# Substitutions in a nanobody against a DUF2513 domain-containing protein

Target, a DUF2513 domain-containing protein (possibly a single domain of it): MKRDMKLVFDVLVFIESTVTDCGPARIEILQELCTKRGVWDNSEAEDALVEEIMYQLHLLETGGLVVKTEMEPVGDQPDDIFYQLTWSGHDQLDSMRKVHSFT

Starting nanobody: QVQLQESGGGLVQAGGSLRLSCAASGFTSYIAYMGWYRQAPGKEREFVAWISRNGRAYYADSVKGRFTISRDNAKNTVYLQMNSLKPEDTAVYYCARRNFSDDRLYKYWGQGTQVTVSS

Structure prediction before any mutation:
Amino acid sequence: MKRDMKLVFDVLVFIESTVTDCGPARIEILQELCTKRGVWDNSEAEDALVEEIMYQLHLLETGGLVVKTEMEPVGDQPDDIFYQLTWSGHDQLDSMRKVHSFT
Amino acid sequence: QVQLQESGGGLVQAGGSLRLSCAASGFTSYIAYMGWYRQAPGKEREFVAWISRNGRAYYADSVKGRFTISRDNAKNTVYLQMNSLKPEDTAVYYCARRNFSDDRLYKYWGQGTQVTVSS
């Protein structure tokens, strides 16, 4: 898998647009992007895009562009992971908006 | 153990309205992603609407302006208000939920509720 700047842009835009205590949950990012990309009715394509998005989220975290917050599971509740933009994450998104798509 | 239960389907004349409900049980109090899909006879299942935790809604073009998705997090319930119904809206409507755990996307469907729009 490779860094996908179009997918990265969509992830950063969604995180910025979501105003909550810890940012959007990982599941919300996955479902938003899968819906936007039109793969909701194709389980194989949805699973493939989920893997690609998870890879971008990993790169964004290790690159210091996002911070994740992990919540411990309680009872039968699933693990929740939330994402917020860092200062550098905001700078990257702002830069990408100034260099609008020429490709 | 986990369950999605649709209700509110039925027969209605064209131009009429229906409100679908989807009650989720066995899940947490947060609905990270829930939505509605429909399947007409002989057609593939199609996306109708979804709603995020924060109330952000997205609609298929064919229903924009006529359908409204909403949620009640306290009741763990999602609603689909369907106005100005047309015969082409006739389908089985499915509630859908997506949960993410252990690096896997878990996909849940309700049993469906029939909506029939007569001319």

Numbering runs sequentially along each chain and follows no antibody scheme. The site centered on a target helix running from R26 to T35, the loop residue W40, and a second helical stretch bearing E46, D47, V50 and M54. It offered both nonpolar surface and acidic side chains.

In the starting nanobody, F100 of CDR3 lay against target R26, I27, L30 and M54, while framework Y37 and F47 met target W40. The binder's R53, R98 and K107 formed salt bridges with the acidic residues.

All structures and binding outcomes here are predictions, with no affinity measurements behind them. Each step altered the parent, meaning the best design so far, and was compared with it.

## Step 1: Y33I and K107R

Together, Y33I and K107R were predicted to strengthen binding, and both were carried forward. In CDR1, Y33 had touched only target Q31, whereas isoleucine also met I27 and E28. In CDR3, K107 had formed salt bridges with target E46 and D47. Arginine kept the E46 bridge, lay against target W40 and hydrogen-bonded to its backbone. Binder R98 lost its packing against target Q31. Neither substitution was tested alone, so the credit belonged to the pair.

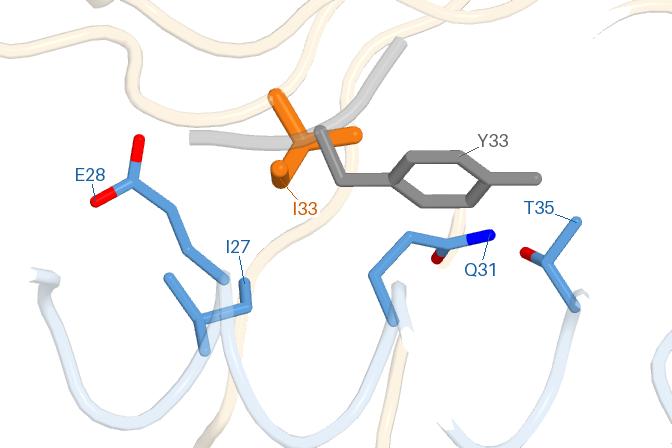
Y33I with the old side chain in gray, the new one in orange, and target I27, E28, Q31 and T35 in blue. The close-ups each come from a single predicted structure, whose polar contacts are dashed; the discussion ignores those that don't recur across predictions.

## Step 2: Y58N

Y58N in CDR2 ranked far worse. The tyrosine had rested against target E32, and the variant could not be placed reliably on the target. Asparagine probably lacked the reach and broad surface of the ring.

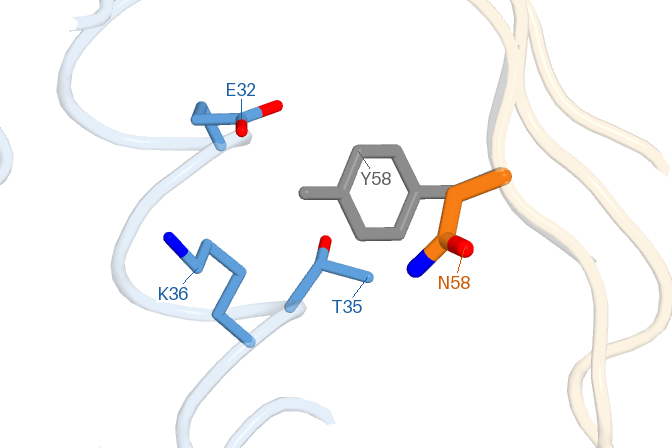
Y58N, overlaid on the parent's pose, with target E32, T35 and K36.

## Step 3: A32H and L105A

The combination of A32H and L105A was strongly disfavored by the calculation. A32 in CDR1 had made no consistent contact, but L105 in CDR3 had nestled among target I27, L30, E46 and V50. No dependable complex emerged. Losing the leucine's packing was a plausible cause, although the histidine could also have contributed.

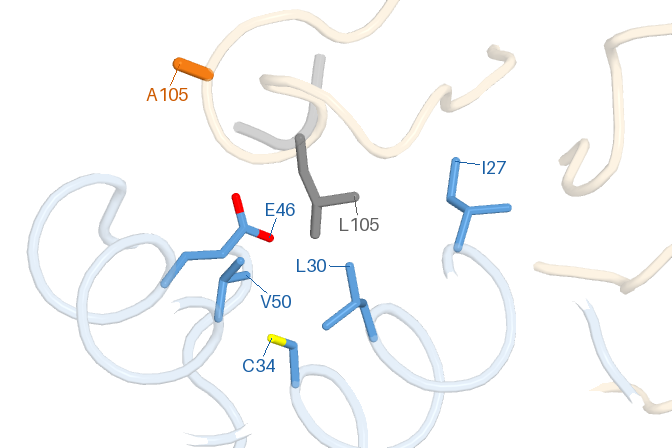
L105A, overlaid on the parent's pose, with target I27, L30, C34, E46 and V50.

## Step 4: F100Q

With F100Q, the nanobody was predicted to bind far more weakly. The phenylalanine had covered target R26, I27, L30 and M54, and without it the binding mode became uncertain. A polar amide was probably a poor match for this largely nonpolar patch.

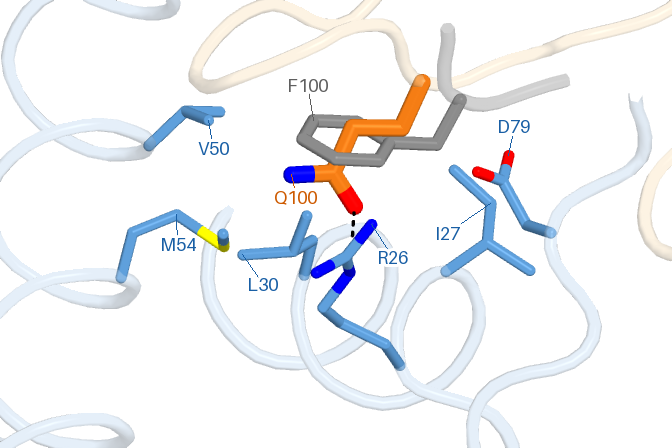
F100Q with target R26, I27, L30, V50 and M54.

## Step 5: Y30Q

Y30Q in CDR1 ranked worse. The tyrosine had only grazed target V74, Q77 and D80, and glutamine held no lasting contact. Such light contacts explained little, though the ring may have helped shape the binder's loop.

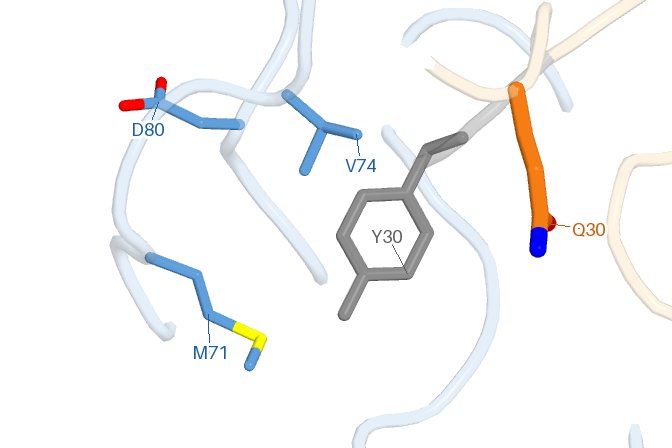
Y30Q with target M71, V74 and D80.

## Step 6: L105P

L105P was predicted to weaken binding greatly. Leucine had fitted against target I27, L30, E46 and V50, while the proline variant had no well-defined placement. Proline offers less reach and restricts the backbone, so it may have both removed packing and distorted CDR3.

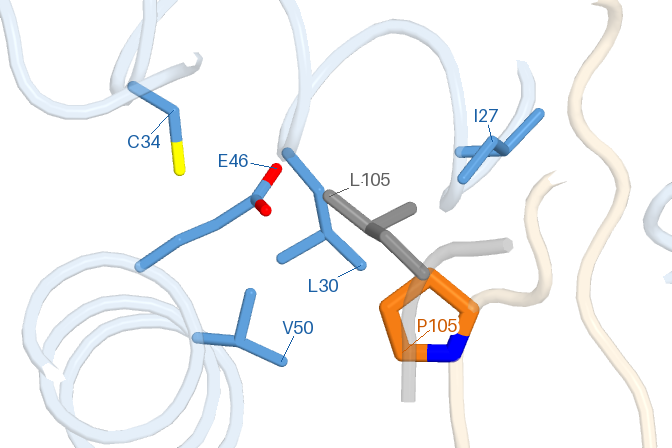
L105P with target I27, L30, C34, E46 and V50.

## Step 7: W50L

W50L in CDR2 was heavily disfavored. Tryptophan had lain across target Q31 and E32, and the leucine variant yielded no trustworthy complex. Nonpolar character alone seemed insufficient here, perhaps because a flat indole covers more of the helix.

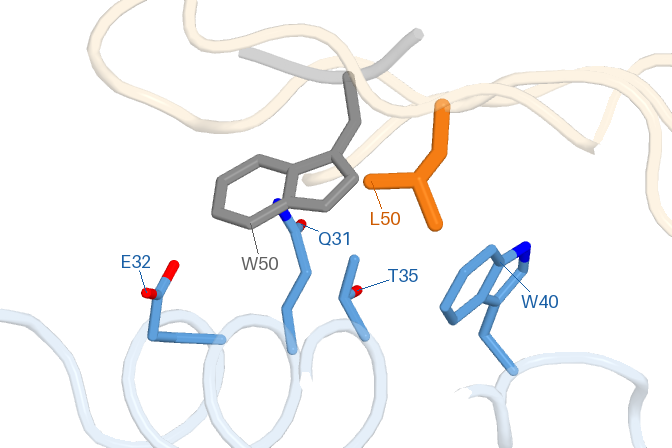
W50L with target Q31, E32, T35 and W40.

## Step 8: L105R

L105R ranked far below the parent. Leucine's partners had included acidic target E46, but also I27, L30 and V50, and the arginine variant could not be positioned with confidence. Burying a charge among those nonpolar residues probably cost more than a salt bridge could repay.

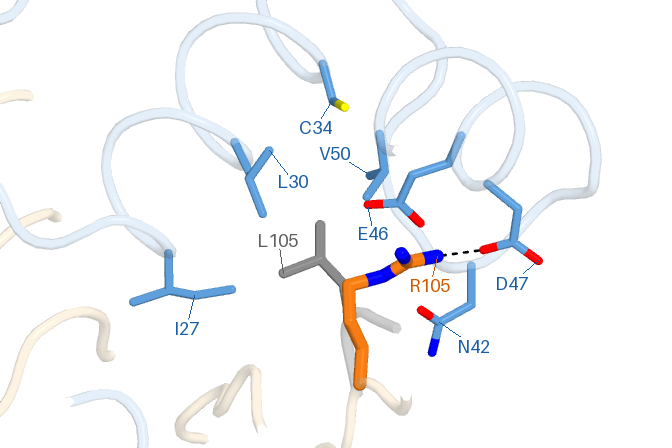
L105R with target I27, L30, E46, D47 and V50.

## Step 9: Y30T and I33N

Pairing Y30T with I33N in CDR1 was predicted to weaken binding sharply. Y30 had brushed target V74, Q77 and D80, and I33 had sat against target I27, E28 and Q31. The variant's arrangement was unresolved. Replacing isoleucine with a polar residue may have spoiled its fit, but losing Y30 had already been costly in step 5, so either change could have mattered.

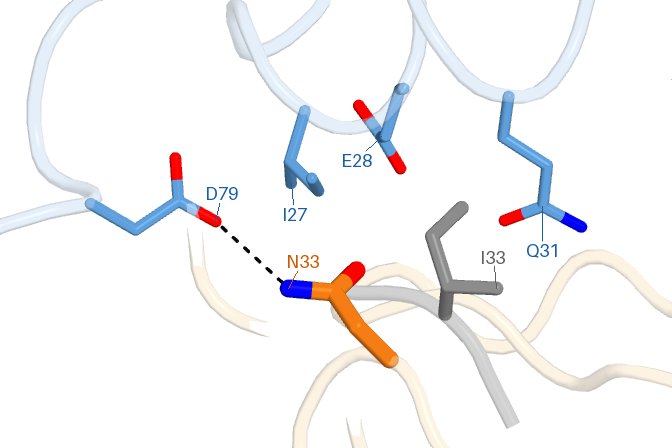
I33N with target I27, E28, Q31 and D79.

## Step 10: W50H

W50H was disfavored by the calculation. Histidine kept the contact with target Q31 but exchanged E32 for T35. Binder I33 also lost target E28, and binder R107 lost its salt bridge to target E46. The setback was smaller than with leucine, suggesting that a small aromatic ring could partly replace the indole.

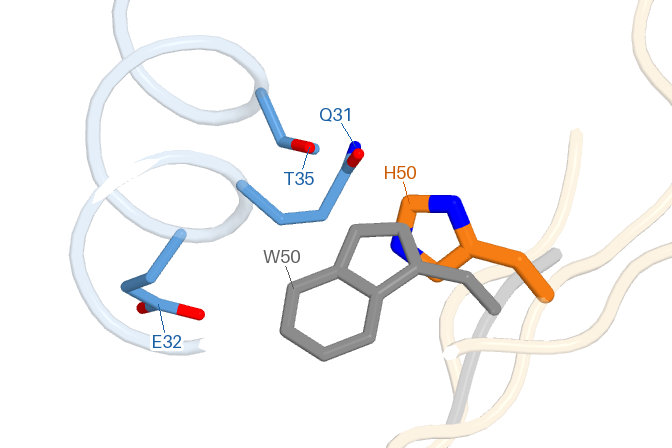
W50H with target Q31, E32 and T35.

## Step 11: R98T

The R98T variant was predicted to bind far more tightly and became the parent. In CDR3, R98 had hydrogen-bonded to target Q31 and formed a salt bridge with E46. Threonine kept only the hydrogen bond. Elsewhere, binder W50 gained a hydrogen bond to target E32, and binder D103 and R104 reached target M54 and D47, respectively, while binder L105 lost target I27.

Because binder R107 already paired with target E46, a second arginine may have crowded the area. The smaller residue perhaps let the interface settle.

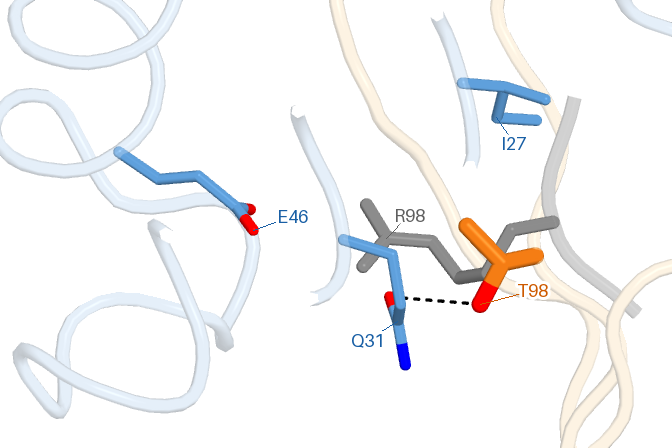
R98T with target I27, Q31 and E46.

## Step 12: S29D

S29D in CDR1 left the ranking about level and was not kept. Serine had skimmed target D76, aspartate found no regular partner, and binder L105 lost its contact with target C34. Position 29 appeared to contribute little.

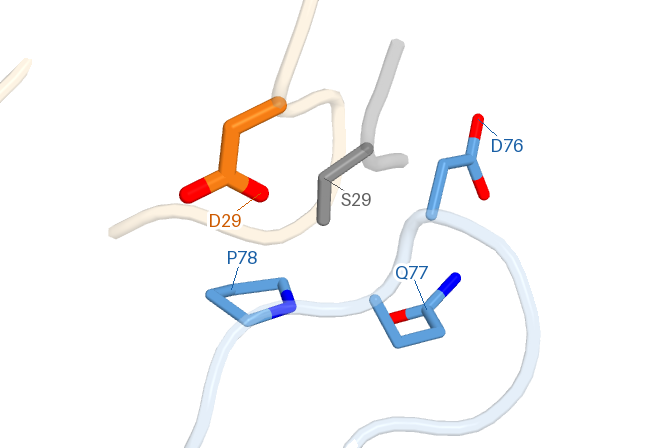
S29D with target D76, Q77 and P78.

## Step 13: I31T

Predicted binding after I31T was essentially unchanged, so the parent stayed. This CDR1 isoleucine had made no persistent contact, and threonine only brushed target Q77, as might be expected at the rim of an interface.

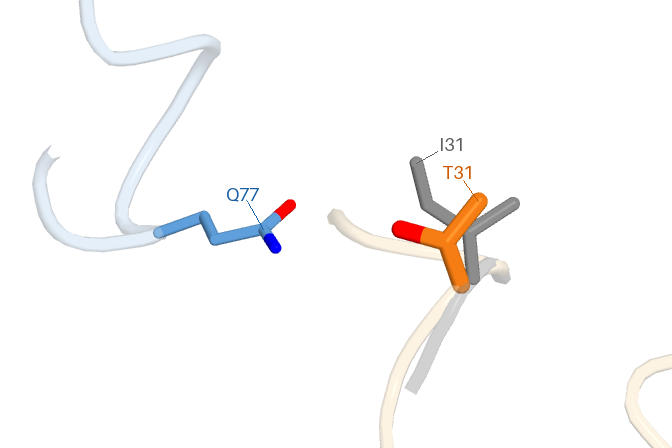
I31T with target Q77.

## Step 14: F100N

F100N ranked far worse. Asparagine hydrogen-bonded to target R26 and still touched I27, but gave up the ring's contacts with L30 and M54. Binder D103, L105 and W109 also lost target M54, C34 and W40, respectively. As with glutamine, an amide apparently could not replace a large nonpolar surface, even with a new hydrogen bond.

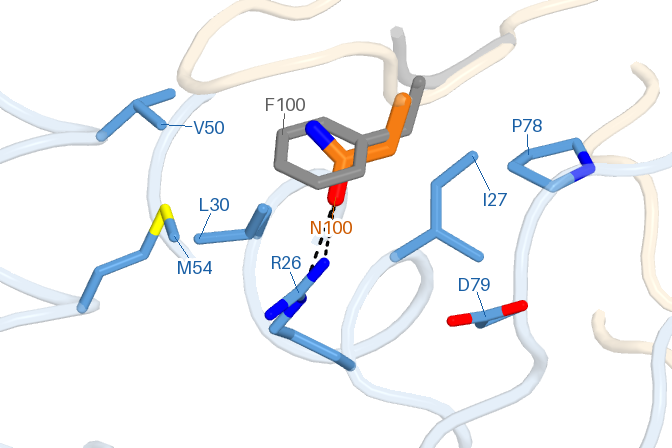
F100N with target R26, I27, L30, V50 and M54.

## Step 15: S29T and R107S

S29T with R107S was predicted to weaken binding. Binder R107 had hydrogen-bonded to target Q31 and the W40 backbone, leaned on W40 and paired with E46. Serine made only a backbone hydrogen bond to target N42, and framework R45 lost target W40. At binder position 29, threonine dropped the faint contact with target D76. The missing arginine was the likelier cause, given the neutral result of S29D, but it was not isolated.

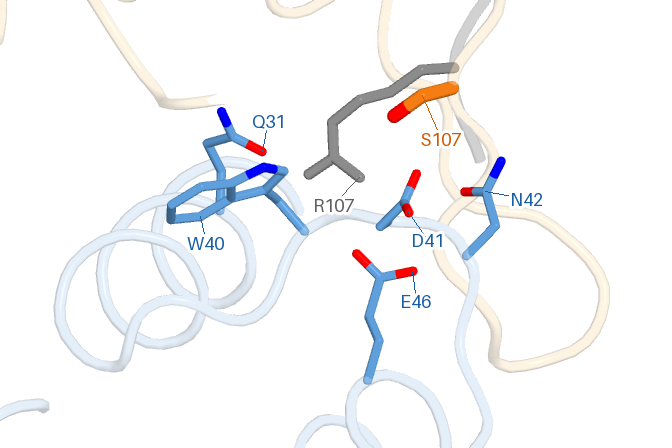
R107S with target Q31, W40, N42 and E46.

## Step 16: Y58N

Y58N, now applied to the parent carrying T98, was again strongly disfavored. Here the tyrosine had rested against target F14 instead of E32, and its replacement once more left the complex poorly defined. The ring seemed important in both backgrounds.

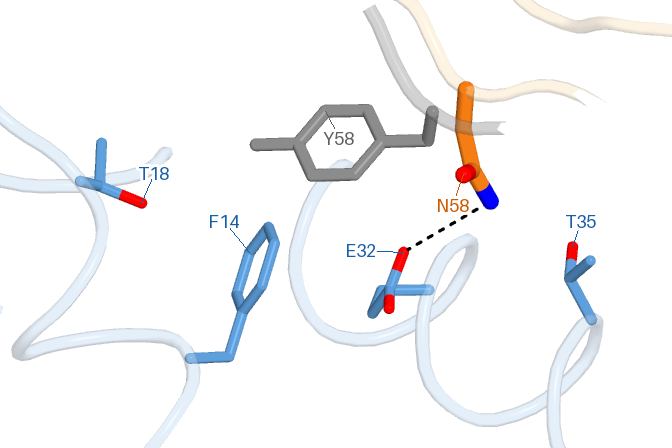
Y58N with target F14, T18, E32 and T35.

## Step 17: S52W

S52W in CDR2 ranked worse. Serine had scarcely reached target E28, whereas tryptophan contacted F14, E28, Q31, E32 and T35 and hydrogen-bonded to the E28 backbone. However, binder W50 lost target F14 and its hydrogen bond to E32, and binder R56 lost target T18. The bulky ring probably made its contacts by displacing better-placed neighbors.

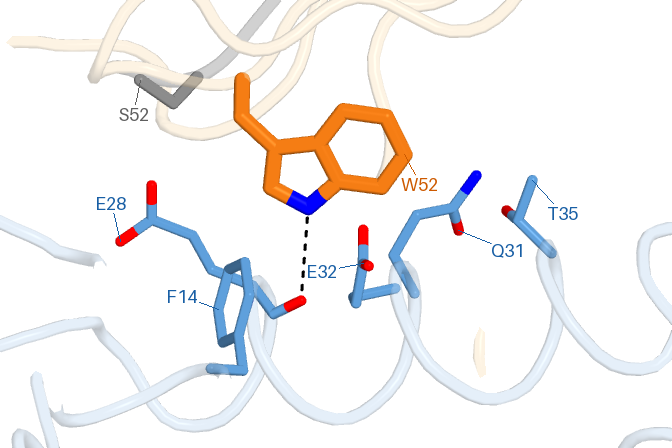
S52W with target F14, E28, Q31, E32 and T35.

## Step 18: Y106H

Y106H in CDR3 was favored by the calculation and was kept. Neither side chain contacted the target consistently. Binder F100 gained target V50, while binder D103 lost target M54. A small adjustment of the loop was possible, but the contacts did not clearly explain the gain.

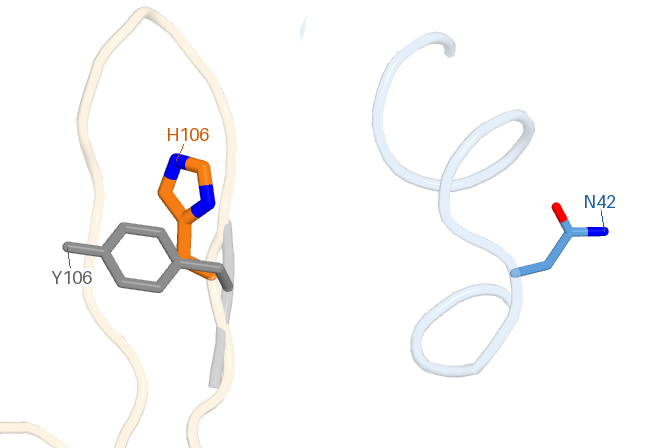
Y106H with target N42.

## The final design

The best design carried Y33I, R98T, Y106H and K107R. It ranked far better than the start, and its interface was predicted with confidence.

Final nanobody: QVQLQESGGGLVQAGGSLRLSCAASGFTSYIAIMGWYRQAPGKEREFVAWISRNGRAYYADSVKGRFTISRDNAKNTVYLQMNSLKPEDTAVYYCARTNFSDDRLHRYWGQGTQVTVSS

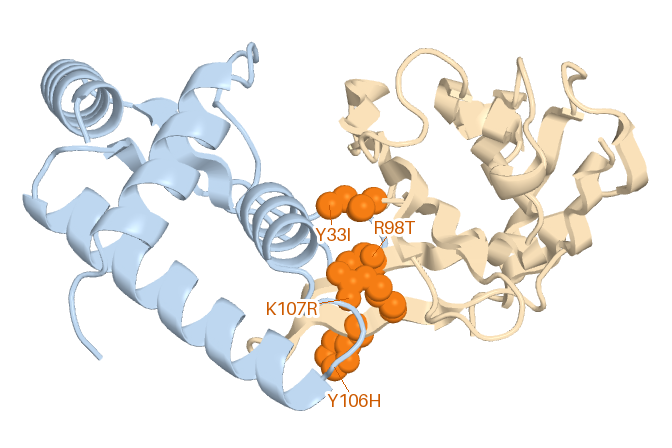
The whole final complex, with the target in pale blue, the binder in pale orange and the side chains that differ from the start as orange spheres.

## What this target wants from a binder

The predictions favored nonpolar CDR3 side chains against the two helical stretches: phenylalanine at 100 for target I27, L30, V50 and M54, and leucine at 105 for target L30, C34 and V50. In CDR2 they favored large aromatics, with W50 across target F14, E28, Q31 and E32, and Y58 beside target F14.

Binder I33 and R107 were favored as a pair, the isoleucine lying along target I27, E28 and Q31, and the arginine linking target Q31, W40 and E46. Compact threonine was strongly preferred to arginine at 98, and histidine was preferred to tyrosine at 106 for unclear reasons. Framework Y37, R45, F47 and W109 surrounded target W40 but were never varied.

The predictions disfavored amides at binder positions 58 and 100, proline or arginine at 105, leucine or histidine at 50, glutamine at 30 and tryptophan at 52. The single substitutions at 29 and 31 made little difference. Overall, they favored preserving the central packing over adding a hydrogen bond or extra bulk at its expense.